Designing a nanobody against a Pseudomonas winged helix-turn-helix protein

A tyrosine on a helix of the target meets two phenylalanines from the nanobody's framework, forming an aromatic patch in a largely helical binding site. The target is a winged helix-turn-helix domain-containing protein from Pseudomonas, and the sequence shown may be one domain of it. Target and binder are modeled together as a complex, so every structure and binding outcome here is a prediction, not a measurement.

Target sequence: MPHPQIRSLSPQCELILYHLRKGHTITQRSALMDFGIAALPRRIADLKEFGHEIESIREENKFTGQRYVRYRLVQQKKTA

Starting nanobody: QVQLVESVGGLVQPGDSLRLSCAASGPTFRIVVMAWFRQVPGKEREFVSHIAKTGRIVYADSVEGRFTISRDSAKRTVYLQMNTLAPEDTAAYYCAAYTGVISPGGELEIERSWGQGTLVTVSS

This is the structural model for those sequences.
């Protein structure tokens, strides 16, 4: 199991993780707008490598037809 | 380089309130998030709360409902209103700023700067 003291998250990953831990979801657009993060899929990959389980939800904007991914942390509501 | 100066903390009684402030100087237009962390000696620094430039706020579960993060209209000063303080809230409190920077490769990255910390003691 990875331990944060041995391998620490980048500041971008920290911002995303704190956001996701509160049950919020994130898209490439909201990551850019809220946090200035331009490479969300790469940051999500980093978080998965660190041991976080993150679900990818494919969505479509019904007005433009644009397809995008929404990310959500898989959380247990009863943490240890 | 963004620089951060926290207000003086204090010694308070259980149940008391205390308000911390943190003023940013330097290239503050690059700040995307301001945050509060805290640290008990011998333990890791712990996330408390943050506020994004857009106004989005996140709290750690341990403080939600008791602490409130806010900022001034110029978005250079962040505050932490701490209500219903308990002995377990005793810690050094650190302000942090997350700033957008351009890496040598031309990519947008985020850098985190720390304040010097201020001690809050809640007597038992």
């Amino acid at each position: 199991m990875p331990h944060p003291q041995i391998r620490s998250l980048s500041p971008q990953c920290e911002l995303i993780l704190y956001h996701l831990r509160k049950g919020h979801t994130i898209t490439q657009r909201s990551a850019l707008m809220d946090f200035g993060i331009a490479a969300l899929p790469r940051r999500i990959a980093d978080l998965k490598e660190f041991g976080h389980e993150i679900e990818s939800i494919r969505e479509e904007n019904k007005f433009t037809g644009q397809r995008y991914v929404r990310y959500r942390l898989v959380q247990q509501k009863k943490t240890a | 380089q963004v620089q951060l100066v926290e207000s003086v903390g204090g010694l308070v009684q259980p149940g008391d309130s205390l308000r911390l402030s943190c003023a940013a100087s330097g290239p503050t237009f690059r700040i995307v998030v301001m945050a509060w962390f805290r640290q008990v000696p011998g333990k890791e620094r712990e996330f408390v709360s943050h506020i994004a430039k857009t106004g989005r706020i996140v709290y750690a579960d341990s403080v939600e409902g008791r602490f409130t993060i806010s900022r001034d209209s110029a978005k250079r000063t962040v505050y932490l209103q701490m209500n219903t303080l308990a002995p377990e809230d005793t810690a050094a409190y650190y302000c942090a700023a997350y700033t957008g920077v351009i890496s040598p490769g031309g990519e947008l990255e985020i850098e985190r700067s720390w304040g010097q910390g201020t001690l809050v003691t809640v007597s038992s």

Residues are numbered sequentially along each chain, not by an antibody scheme. At the start, the binder's Phe37 and Phe47 lie against that tyrosine, target Tyr18. Its first binding loop, CDR1, meets target Leu15 and Phe35, CDR2 reaches His19, Lys22 and Asp34, and CDR3 covers Pro11, Gln12, Glu14 and Leu15. Each step alters the working design, meaning the best so far, and is compared with it. All changes are in the binder.

Step 1. Tyr98Val is predicted to weaken binding greatly. In CDR3, the tyrosine rests against target Pro11 and Leu15 and hydrogen-bonds to target Glu14. Valine is much shorter and has no polar tip, so it probably cannot fill either role. The variant has no reliable modeled pose, and Tyr98 stays.

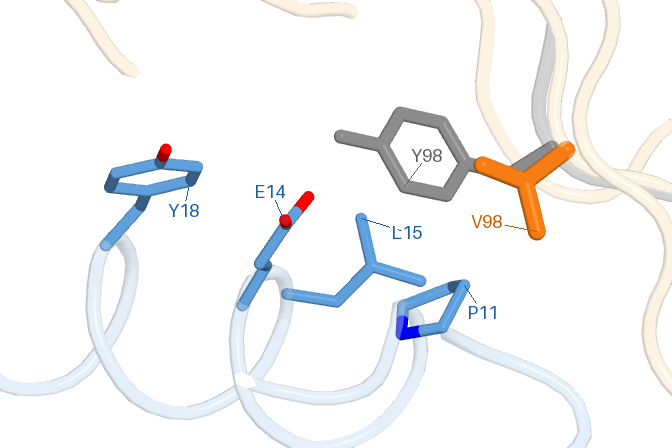
Tyr98Val laid onto the earlier pose near target Pro11, Glu14, Leu15 and Tyr18, with the old side chain gray, the new one orange and target residues blue. The close-ups each come from a single predicted structure, whose polar contacts are dashed; the text counts only contacts that most of the models share.

Step 2. The calculation strongly disfavors Arg112Met. This CDR3 arginine lies against target Pro11 and forms a salt bridge with target Glu14. Methionine offers a long, flexible chain without the charge, which suggests that pairing with Glu14 matters, although the variant cannot be placed with confidence. Arginine is retained.

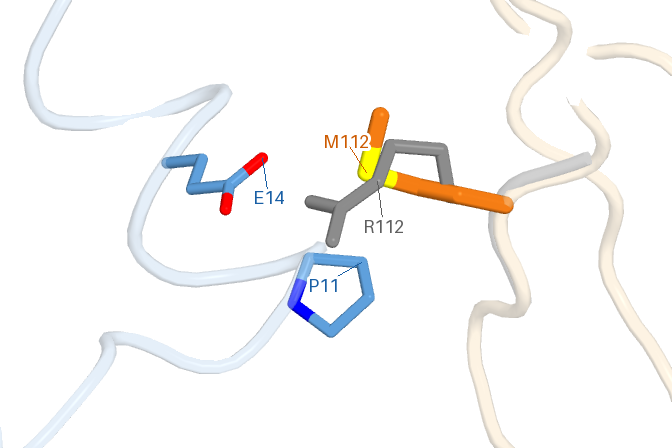
Arg112Met laid onto the earlier pose, with target Pro11 and Glu14.

Step 3. Glu111Asp is predicted to leave binding about the same. Neither acid makes a lasting contact with the target from this CDR3 position, so shortening the side chain has little to disturb. The working design keeps glutamate.

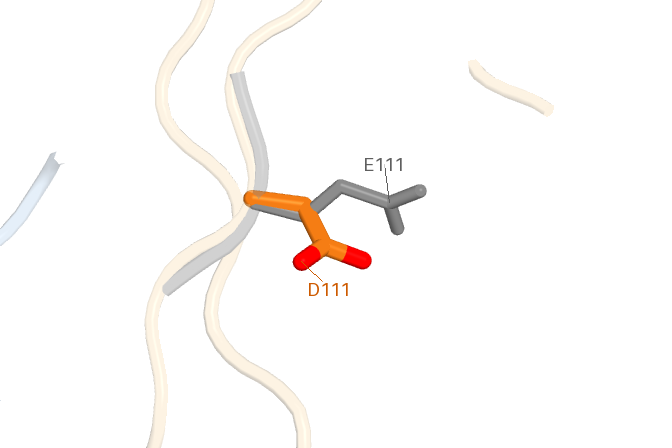
Glu111Asp, with no target residue near enough to draw.

Step 4. Glu109Asp is predicted to strengthen binding. The CDR3 glutamate only grazes target Gln12, whereas aspartate forms a hydrogen bond with it. The charge is the same, so the shorter, less flexible side chain probably holds its carboxylate in a better place. Asp109 joins the working design.

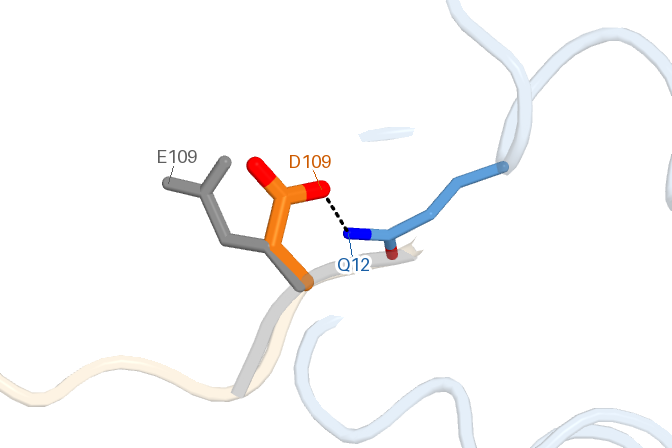
Glu109Asp beside target Gln12.

Step 5. Ile110Arg is predicted to diminish binding. Isoleucine at this CDR3 position nestles against target Pro11, Gln12 and Leu15. Arginine makes no consistent contact, and the neighboring bond from binder Asp109 to target Gln12 disappears too. A long, charged chain seems a poor substitute on this largely nonpolar patch, and Ile110 remains.

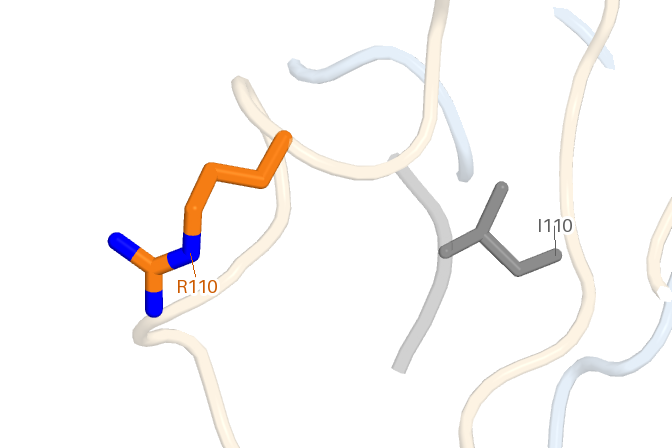
Ile110Arg, with the old binder laid onto the new pose and no target residue within drawing range.

Step 6. With Arg56Lys, predicted binding is essentially unchanged. The CDR2 arginine leans on target His19 and Asp34 and makes a salt bridge to the latter. Lysine keeps only the contact with His19, so that salt bridge appears to be dispensable. Without a gain, the working design keeps Arg56.

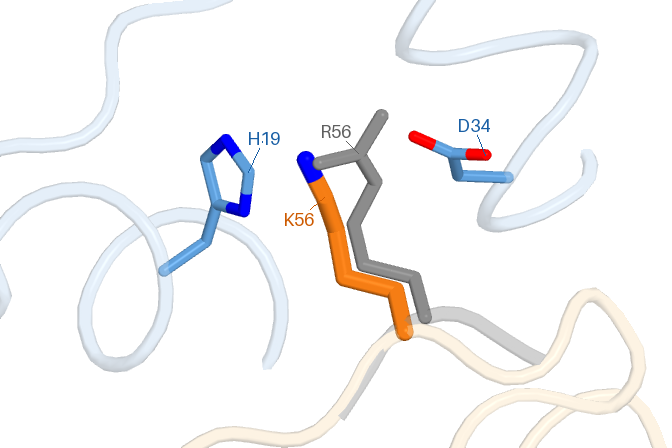
Arg56Lys with target His19 and Asp34.

Step 7. Tyr98Arg+Ile110His is heavily disfavored by the calculation, and no dependable pose emerges. Both original residues lie against target Pro11 and Leu15, with Tyr98 also bonding to Glu14 and Ile110 also touching Gln12. More polar replacements may spoil this shared packing, but their separate effects cannot be told apart. Neither is kept.

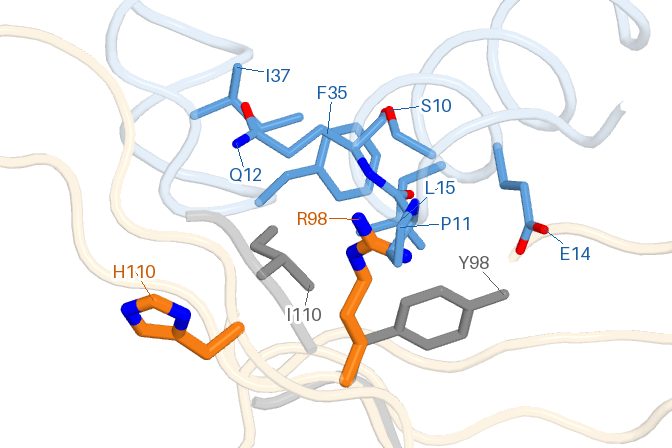
Tyr98Arg+Ile110His laid onto the earlier pose, among target residues including Pro11, Gln12, Glu14 and Leu15.

Step 8. Tyr98Phe is predicted to diminish binding sharply. Phenylalanine preserves the ring that meets target Pro11 and Leu15 and lacks only the hydroxyl that bonds to target Glu14. So small a difference points to that hydrogen bond as important, though there is no trustworthy pose to confirm it. The change is dropped.

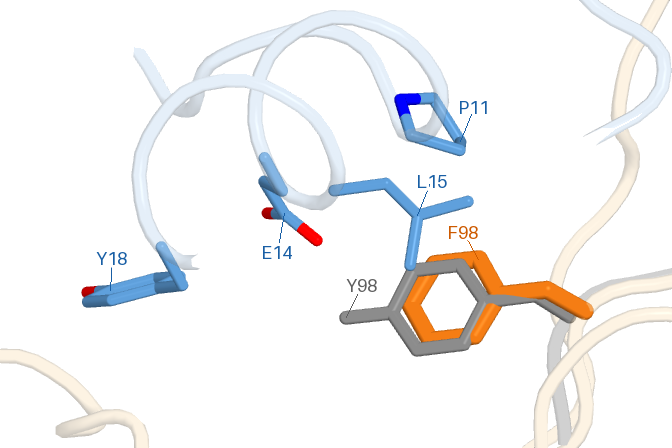
Tyr98Phe with target Pro11, Glu14, Leu15 and Tyr18.

Step 9. Tyr98Val, now in a design carrying Asp109, is again predicted to weaken binding greatly. As before, the variant finds no convincing pose. The added bond to target Gln12 apparently cannot make up for removing both the ring and the hydroxyl, so tyrosine stays.

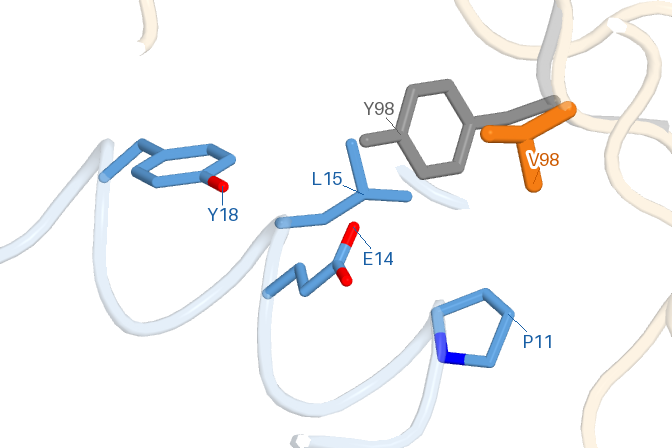
Tyr98Val laid onto the working design's pose, with target Pro11, Glu14, Leu15 and Tyr18.

Step 10. The calculation finds little to choose between Arg56His and the working design. Histidine gives up the salt bridge to target Asp34 but still lies against target His19 and adds a hydrogen bond to it. Like lysine, it suggests that the position can manage without pairing with Asp34. Arg56 is left in place.

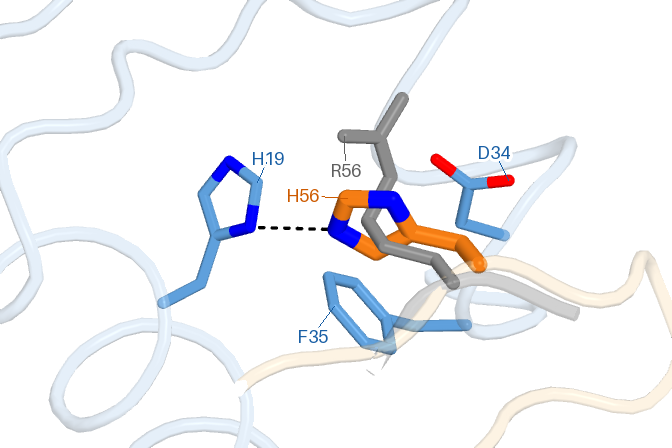
Arg56His with target His19, Asp34 and Phe35.

Step 11. Val58Ile+Leu108Val is predicted to boost binding. In CDR2, the slightly larger isoleucine rests on target Lys22 as valine did, and the backbone of neighboring Tyr59 gains a hydrogen bond to that lysine. In CDR3, Leu108 sat against target Ala38, while valine only brushes Gln12, Gly36 and Ala38. The new bond may explain the gain, but neither change is tested alone, so neither can take the credit. Both enter the working design.

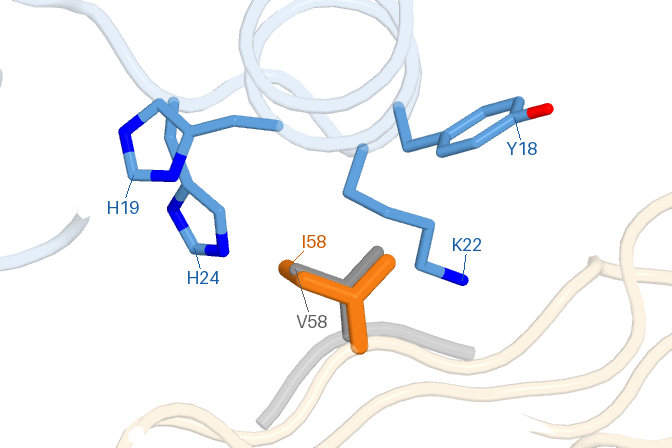
Val58Ile with target Tyr18, His19, Lys22 and His24.

Step 12. Tyr98Trp is strongly disfavored by the calculation. Tryptophan is aromatic and can donate a hydrogen bond, but it is bulkier and its donor sits elsewhere. It probably cannot both fit against target Pro11 and Leu15 and reach Glu14 as tyrosine does. Its pose is too uncertain to read, and the change is discarded.

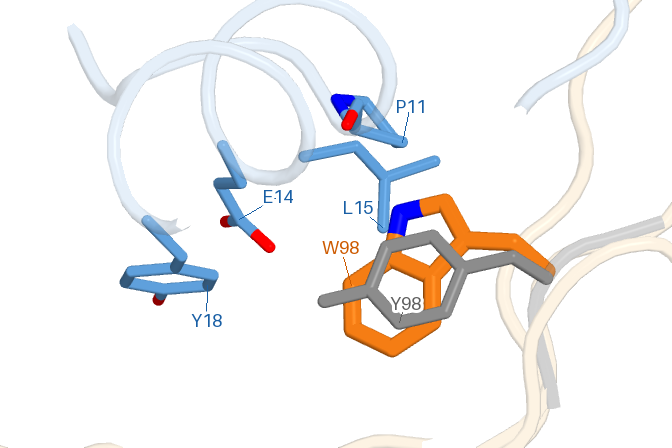
Tyr98Trp laid onto the earlier pose, with target Pro11, Glu14, Leu15 and Tyr18.

Step 13. The calculation favors Tyr59Ala. This CDR2 residue hydrogen-bonds to target Lys22 through its backbone, so the bond survives removal of the ring. Since the contact is the same before and after, it does not explain the gain. Ala59 is carried forward.

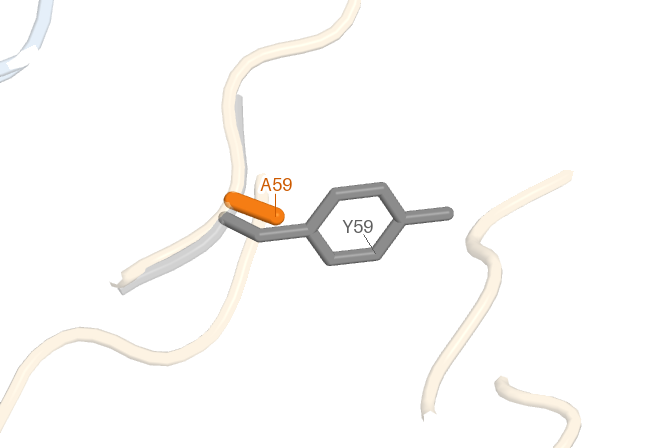
Tyr59Ala, with no target residue close enough to show.

Step 14. Arg56Glu is predicted to weaken binding severely. The arginine's packing on target His19 and its salt bridge give way to a negative charge close to target Asp34, and binder Val108 also loses its contact with target Ala38. Because lysine and histidine are tolerated without the salt bridge, repulsion between the acids is a likelier cause than the missing bridge. Arginine is kept.

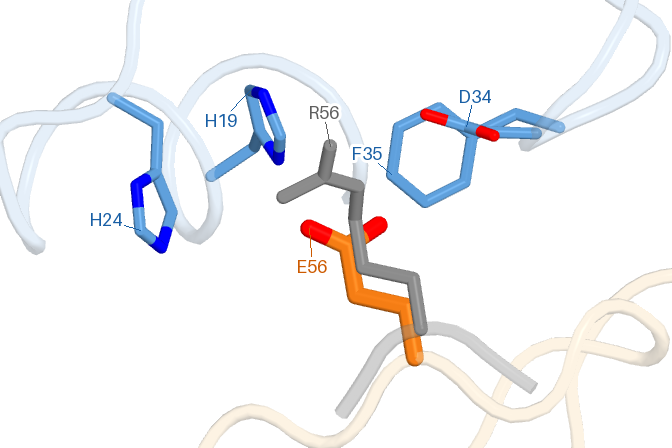
Arg56Glu with target His19, His24, Asp34 and Phe35.

Step 15. Lys53Arg makes no clear difference to predicted binding. Both side chains are positive, and each only skims target Asp34 from this CDR2 position. Being near an acid evidently does not guarantee a salt bridge. The working design retains lysine.

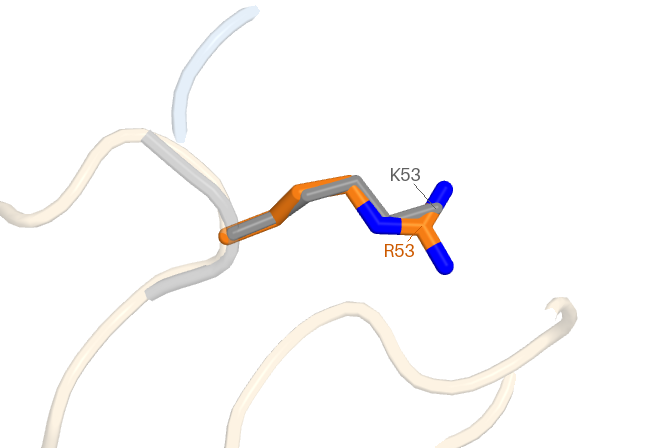
Lys53Arg, with no target residue near enough to appear.

Step 16. Thr54Asn+Tyr98Ile is predicted to diminish binding greatly, and the variant has no credible pose. It replaces the CDR2 threonine that hydrogen-bonds to target Asp34 along with the tyrosine that bonds to target Glu14. Earlier results at position 98 suggest that losing tyrosine could be enough, so the effect of Asn54 remains unknown. Both changes are set aside.

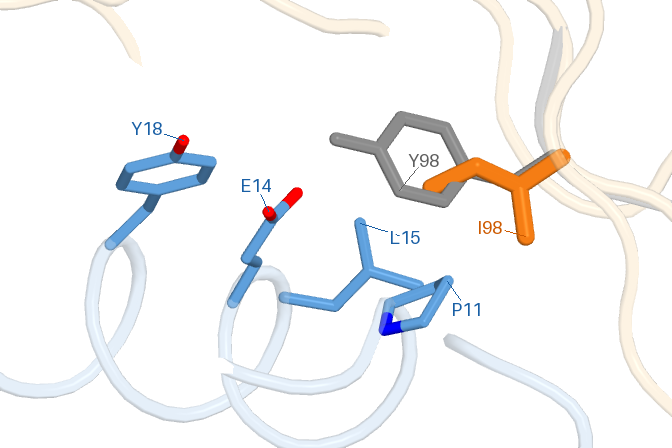
Tyr98Ile laid onto the earlier pose, with target Pro11, Glu14, Leu15 and Tyr18.

Step 17. Gly100Leu is predicted to have little effect on binding. The CDR3 glycine has no regular contact with the target, whereas leucine reaches target Gly36. Meanwhile binder Val108 loses its packing on target Ala38, so gain and loss may cancel. Gly100 stays.

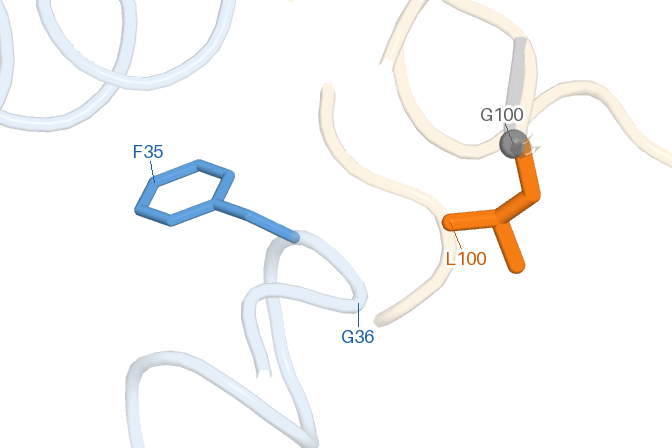
Gly100Leu with target Phe35 and Gly36.

The best design overall is the one from step 13, carrying Val58Ile+Tyr59Ala+Leu108Val+Glu109Asp. It is predicted to bind far more strongly than the starting nanobody, with moderate confidence in the modeled interface.

Final nanobody: QVQLVESVGGLVQPGDSLRLSCAASGPTFRIVVMAWFRQVPGKEREFVSHIAKTGRIIAADSVEGRFTISRDSAKRTVYLQMNTLAPEDTAAYYCAAYTGVISPGGEVDIERSWGQGTLVTVSS

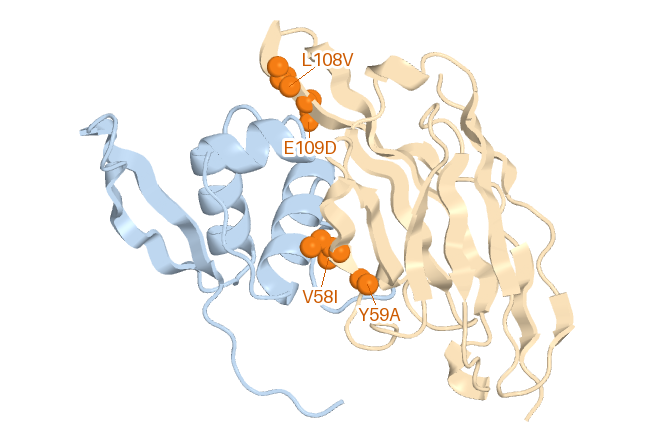
The whole final complex, with the target pale blue, the binder pale orange and side chains that differ from the start as orange spheres.

Against this target, the predictions most clearly favor a binder that covers Pro11 and Leu15 while offering polar partners to Glu14. That calls for tyrosine at binder position 98, with both ring and hydroxyl, and a positive residue such as arginine at 112. Beside them, the calculation prefers nonpolar isoleucine at 110 and a short acid at 109 that bonds to target Gln12.

Around target Lys22, the favored design packs with Ile58, bonds through the backbone of a small Ala59, and forms salt bridges from framework Asp61 and Glu64. Val108, favored together with Ile58, rests on target Ala38 in the final model. Binder Phe37 and Phe47 on target Tyr18, and Val32 and Val33 on target Phe35, provide further nonpolar contact, though these positions and the two framework acids are never varied. Near target His19 and Asp34, position 56 accepts arginine, lysine or histidine.

The predictions argue against replacing Tyr98, even with another aromatic residue, and against removing the charge at 112, putting arginine at 110, or placing an acid at 56 next to target Asp34.